A phenylalanine set among the serines and glycines of neighbouring strands marks the binding site on this target, an AA1-like domain-containing protein from leotiomyceta. All structures and binding effects described here come from computation, and none has been measured.

The target sequence is: MLFNAASILALAATASTAAVRRADYGSWDFSGFVSFPASGYLSYGVDATYTNSQLAAPIEVTCSYLYNPQTKTETASCSDPSFTYDFGGVRMANTISTVTLTQTVELDGNSVTVTGAQEFDWDFSSGSGRSGSAKGPIAAQTATS

The starting design, an 86-residue minibinder, is: DEEEDDAPPFRFSATDESPAAQIALQMQRLRRMLRDGEGNEDGKRALNRQFDALEELMFQLFDQGDPDAASLFRLFQRLRRELAQQ

That phenylalanine is target F33, and the binder's third helix lies across it. The second helix runs from the target loop at S126 to a patch formed by target P37, Y41 and L66. Each variant is made from, and compared with, the best design so far, called the parent sequence.

R45K changes a second-helix arginine that rests against target S126. Predicted binding is essentially unchanged, and the mutation is not kept. The lysine retains that contact and hydrogen-bonds to target S125. Binder N48 gains a hydrogen bond to target S126 while binder D52 loses its bonds to target S128, so gains and losses may cancel.

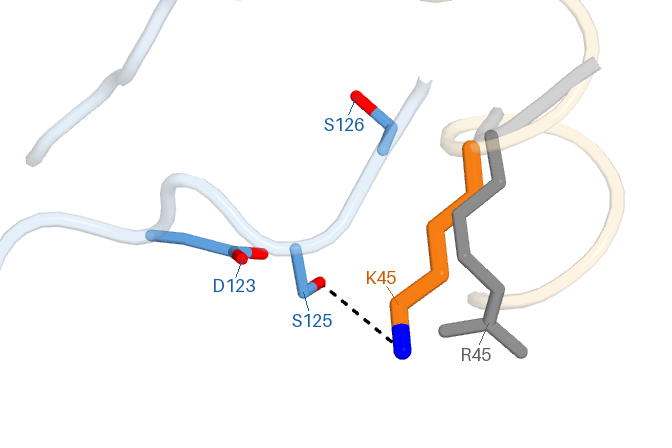
R45K beside target D123, S125 and S126, with the old side chain in gray, the new one in orange and target residues in blue. Dashes in these pictures mark polar contacts in a single prediction; the discussion ignores those that don't recur across predictions.

R80K makes the same exchange on the third helix, where the arginine lies against target F33 and hydrogen-bonds to target S131. It is predicted to weaken binding greatly. Lysine keeps both interactions, so the contacts do not explain the loss, though arginine's flat guanidinium group may suit the aromatic ring better.

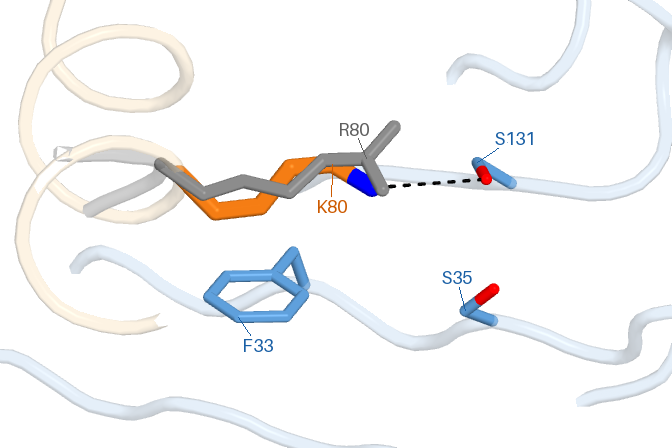
R80K with target F33, S35 and S131.

One variant combines R49H, D63W, R80Q and Q86H. In the parent sequence, R49 touches target G127, D63 meets target Y41 and Q70, R80 spans target F33 and S131, and Q86 grazes target K135. The predicted effect is strongly negative. The binder can no longer be placed reliably, and no single mutation can be blamed, although R80 has already proved sensitive.

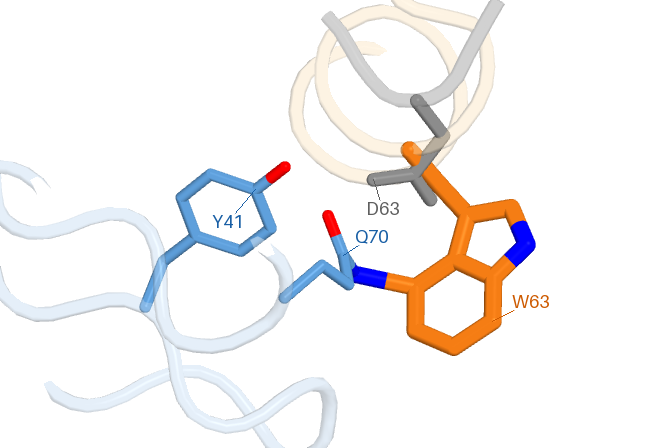
D63W with target Y41 and Q70.

Q77E alters a third-helix glutamine that contacts target F33 and S64 and hydrogen-bonds to target S43 and the Y44 backbone. Binding is predicted to weaken sharply. The glutamate only skims the target, and binder R81 and Q85 lose contact with target F33 and D47, respectively. A carboxylate cannot donate hydrogen bonds as the amide does, and its charge is probably costly to bury here.

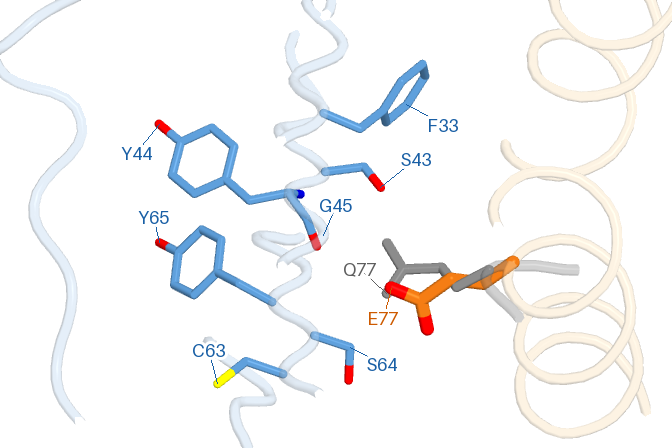
Q77E among target F33, S43, Y44, S64 and Y65.

E56L replaces a second-helix glutamate that only brushes target P37, A38 and S39. The predicted effect is large and negative, and no dependable bound arrangement emerges. Such light contacts do not account for this result; the position may need a negative charge, or at least a polar group.

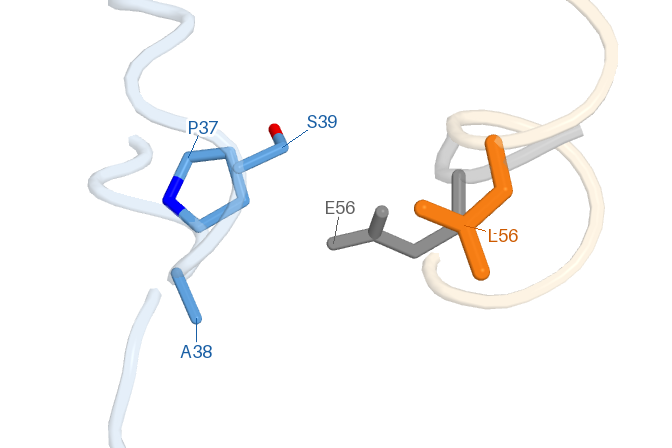
E56L near target P37, A38 and S39.

R45N, E55Q, F59M and F62V come together on the second helix. R45 touches target S126, E55 hydrogen-bonds to target S35 and S43, and the two phenylalanines between them cover target P37, Y41 and L66. The set is predicted to weaken binding severely, leaving the binder's position uncertain. Reduced aromatic cover is one plausible cause, but the mutations cannot be separated.

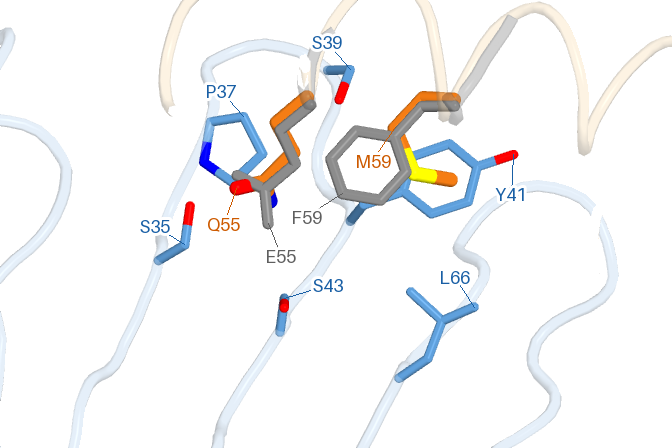
F59M and E55Q, overlaid on the parent sequence's pose, with target S35, P37, Y41, S43 and L66.

R81S shortens a third-helix arginine that stretches over target F33, G45, V46, D47 and T62, forming a salt bridge with D47. Its predicted effect is strongly negative. Serine offers only a hydrogen bond to target D47, which probably cannot replace the long side chain's packing and charge.

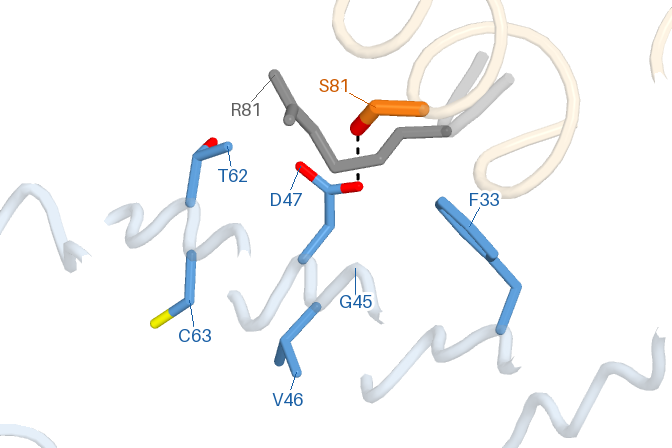
R81S with target F33, G45, V46, D47 and T62.

R49H, now alone, changes the second-helix arginine lying against target G127. It is predicted to leave binding about the same and is not adopted. Histidine keeps the contact, and binder N48 adds a hydrogen bond to target S126. This suggests that R49H by itself does not explain the earlier combined loss.

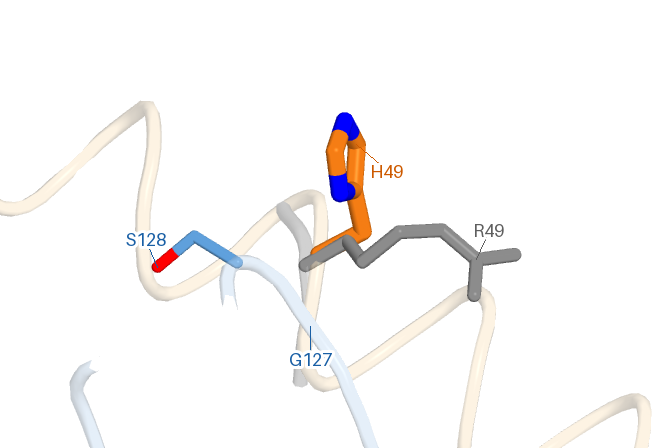
R49H beside target G127 and S128.

Another variant carries N48K, R49K, F59Y and Q85H. N48 and R49 meet target S126 and G127, F59 sits on the patch around target Y41, and Q85 reaches target D47 and K135. Together the mutations are predicted to weaken binding greatly. Without a trustworthy model of the complex, the cause remains unassigned.

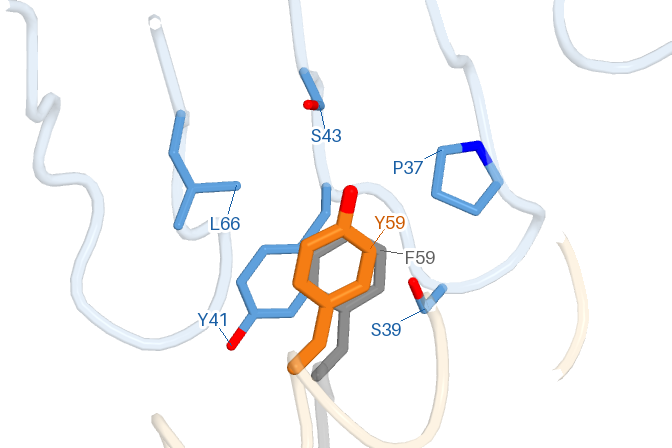
F59Y with target P37, Y41, S43 and L66.

F59W, Q77G, R80Y and A84L span both contacting helices. F59 covers the target Y41 patch, Q77 and R80 both touch target F33, and A84 lies just within reach of target S31 and K135. The predicted effect is heavily negative, with no reliable placement of the binder. Losing Q77 and R80, each sensitive alone, could suffice, so little can be concluded about the tryptophan or leucine.

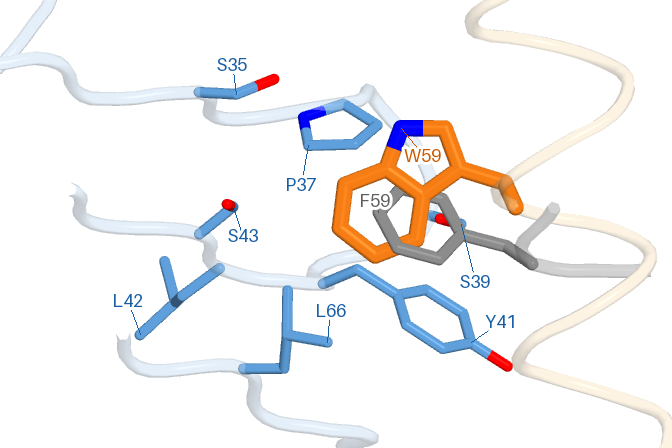
F59W among target S35, P37, Y41, S43 and L66.

F59V changes only the phenylalanine resting on target P37, Y41 and L66. This is predicted to weaken binding by a wide margin, and the bound geometry becomes uncertain. Valine is probably too short to cover the patch, and its branching near the backbone is also less favorable in a helix.

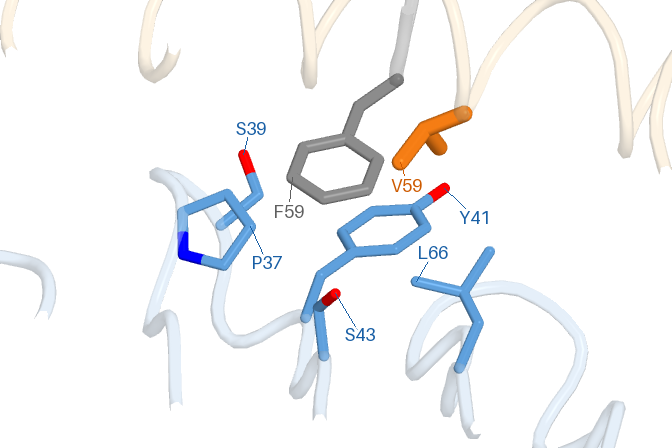
F59V facing target P37, Y41 and L66.

D63A trims a second-helix aspartate that hydrogen-bonds to target Y41 and touches target Q70. The predicted effect is negative, so the starting design remains the parent sequence. Alanine hardly reaches either residue. Losing the bond to the tyrosine likely costs more than a new one between binder N48 and target S126 returns.

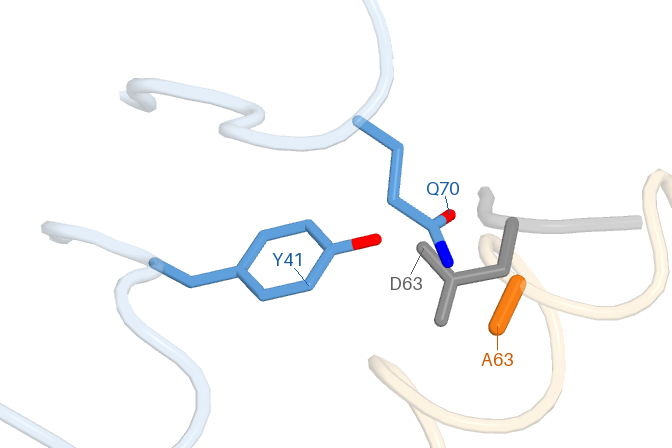
D63A beside target Y41 and Q70.

A84V enlarges the third-helix alanine that makes only glancing contact with target S31 and K135. It is predicted to strengthen binding, and the variant becomes the parent sequence. Valine settles against target F33 and S133, where its added methyl groups probably bury surface that alanine leaves open.

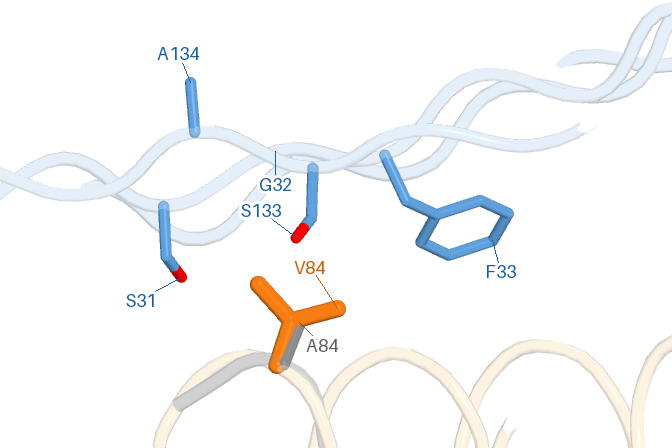
A84V with target S31, F33 and S133.

R45K is tried again in this background, where the arginine touches target S126 and hydrogen-bonds to the backbone of target S125. The predicted effect is neutral, and R45 stays. Lysine keeps the contact but loses the bond, suggesting that this bond contributes little.

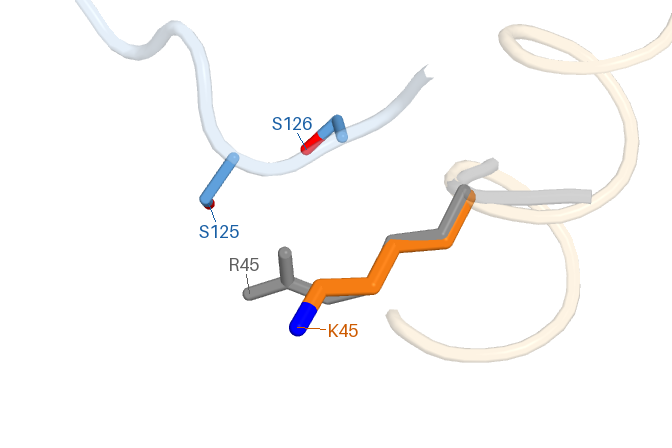
R45K next to target S125 and S126.

E3Y, E56D, F59Y and Q85K are made together. In the parent sequence, loop residue E3 and helical E56 have no lasting target contact, F59 covers the target Y41 patch, and Q85 touches target D47 while its backbone bonds to target K135. The predicted effect is positive, and all four mutations are carried forward.

Y3 still makes no steady contact, and Y59 preserves the aromatic packing. Binder D56 and D52 both form salt bridges with target R130. K85 keeps the glutamine's contacts and adds salt bridges to target D47 and E60, while binder R81 lets go of target D47 and binder E55 loses its bond to target S43. Better charge pairing is a likely explanation, though no mutation is isolated. F59Y, present in an earlier unfavorable combination, appears acceptable in this one.

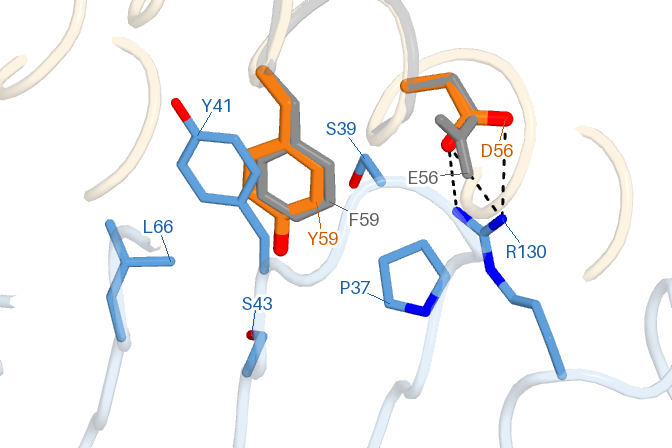
F59Y and E56D with target P37, Y41, L66 and R130.

N48G removes a second-helix side chain that touches and hydrogen-bonds to target S126. Predicted binding hardly changes, so N48 is retained. Glycine makes only faint contact with target S126 and G127. Binder E55 and Y59 gain hydrogen bonds to target S43, and binder Q77 shifts its bond from target S43 to S64. The asparagine may matter little, or these shifts may compensate.

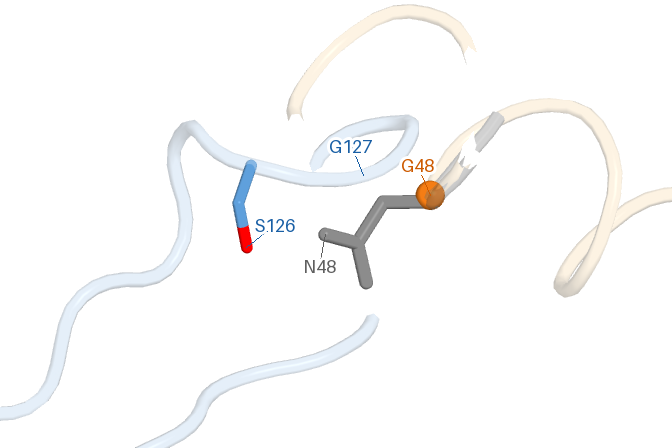
N48G beside target S126 and G127.

The best design overall carries E3Y, E56D, F59Y, A84V and Q85K. It is predicted to bind far more strongly than the starting design, and its interface is modelled with confidence.

Its sequence is: DEYEDDAPPFRFSATDESPAAQIALQMQRLRRMLRDGEGNEDGKRALNRQFDALEDLMYQLFDQGDPDAASLFRLFQRLRRELVKQ

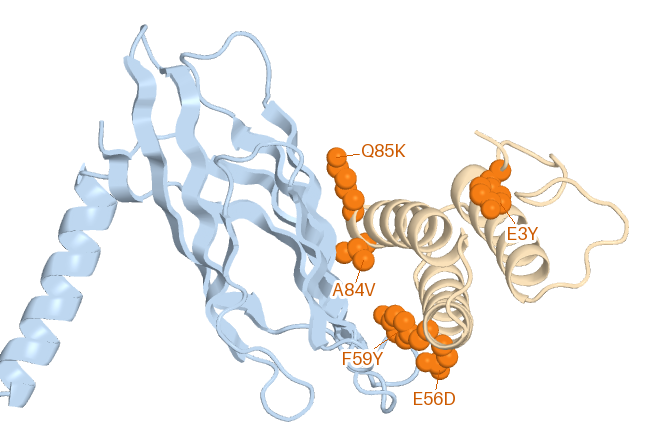
The final complex, with the target in pale blue, the binder in pale orange and the side chains that differ from the start as orange spheres.

The predictions favor a third helix fitted closely to the strands around target F33. On the binder, that means a neutral amide at 77, arginine at 80, a long side chain such as arginine at 81, and a compact hydrophobic residue such as valine at 84. At the target Y41 patch they favor phenylalanine or tyrosine at binder position 59 and a hydrogen-bonding aspartate at 63; binder F62 also covers this patch but is never changed alone. Acidic binder residues at 52, 55 and 56 facing target R130, and lysine at 85 facing target D47 and E60, also appear favorable, although that evidence comes largely from a combined variant.

Binder positions 45, 48 and 49 tolerate the single mutations tried, without predicted gain. The changes to avoid, by these predictions, are leucine at 56, valine at 59, alanine at 63, a negative charge at 77, serine at 81, and even the conservative exchange to lysine at 80.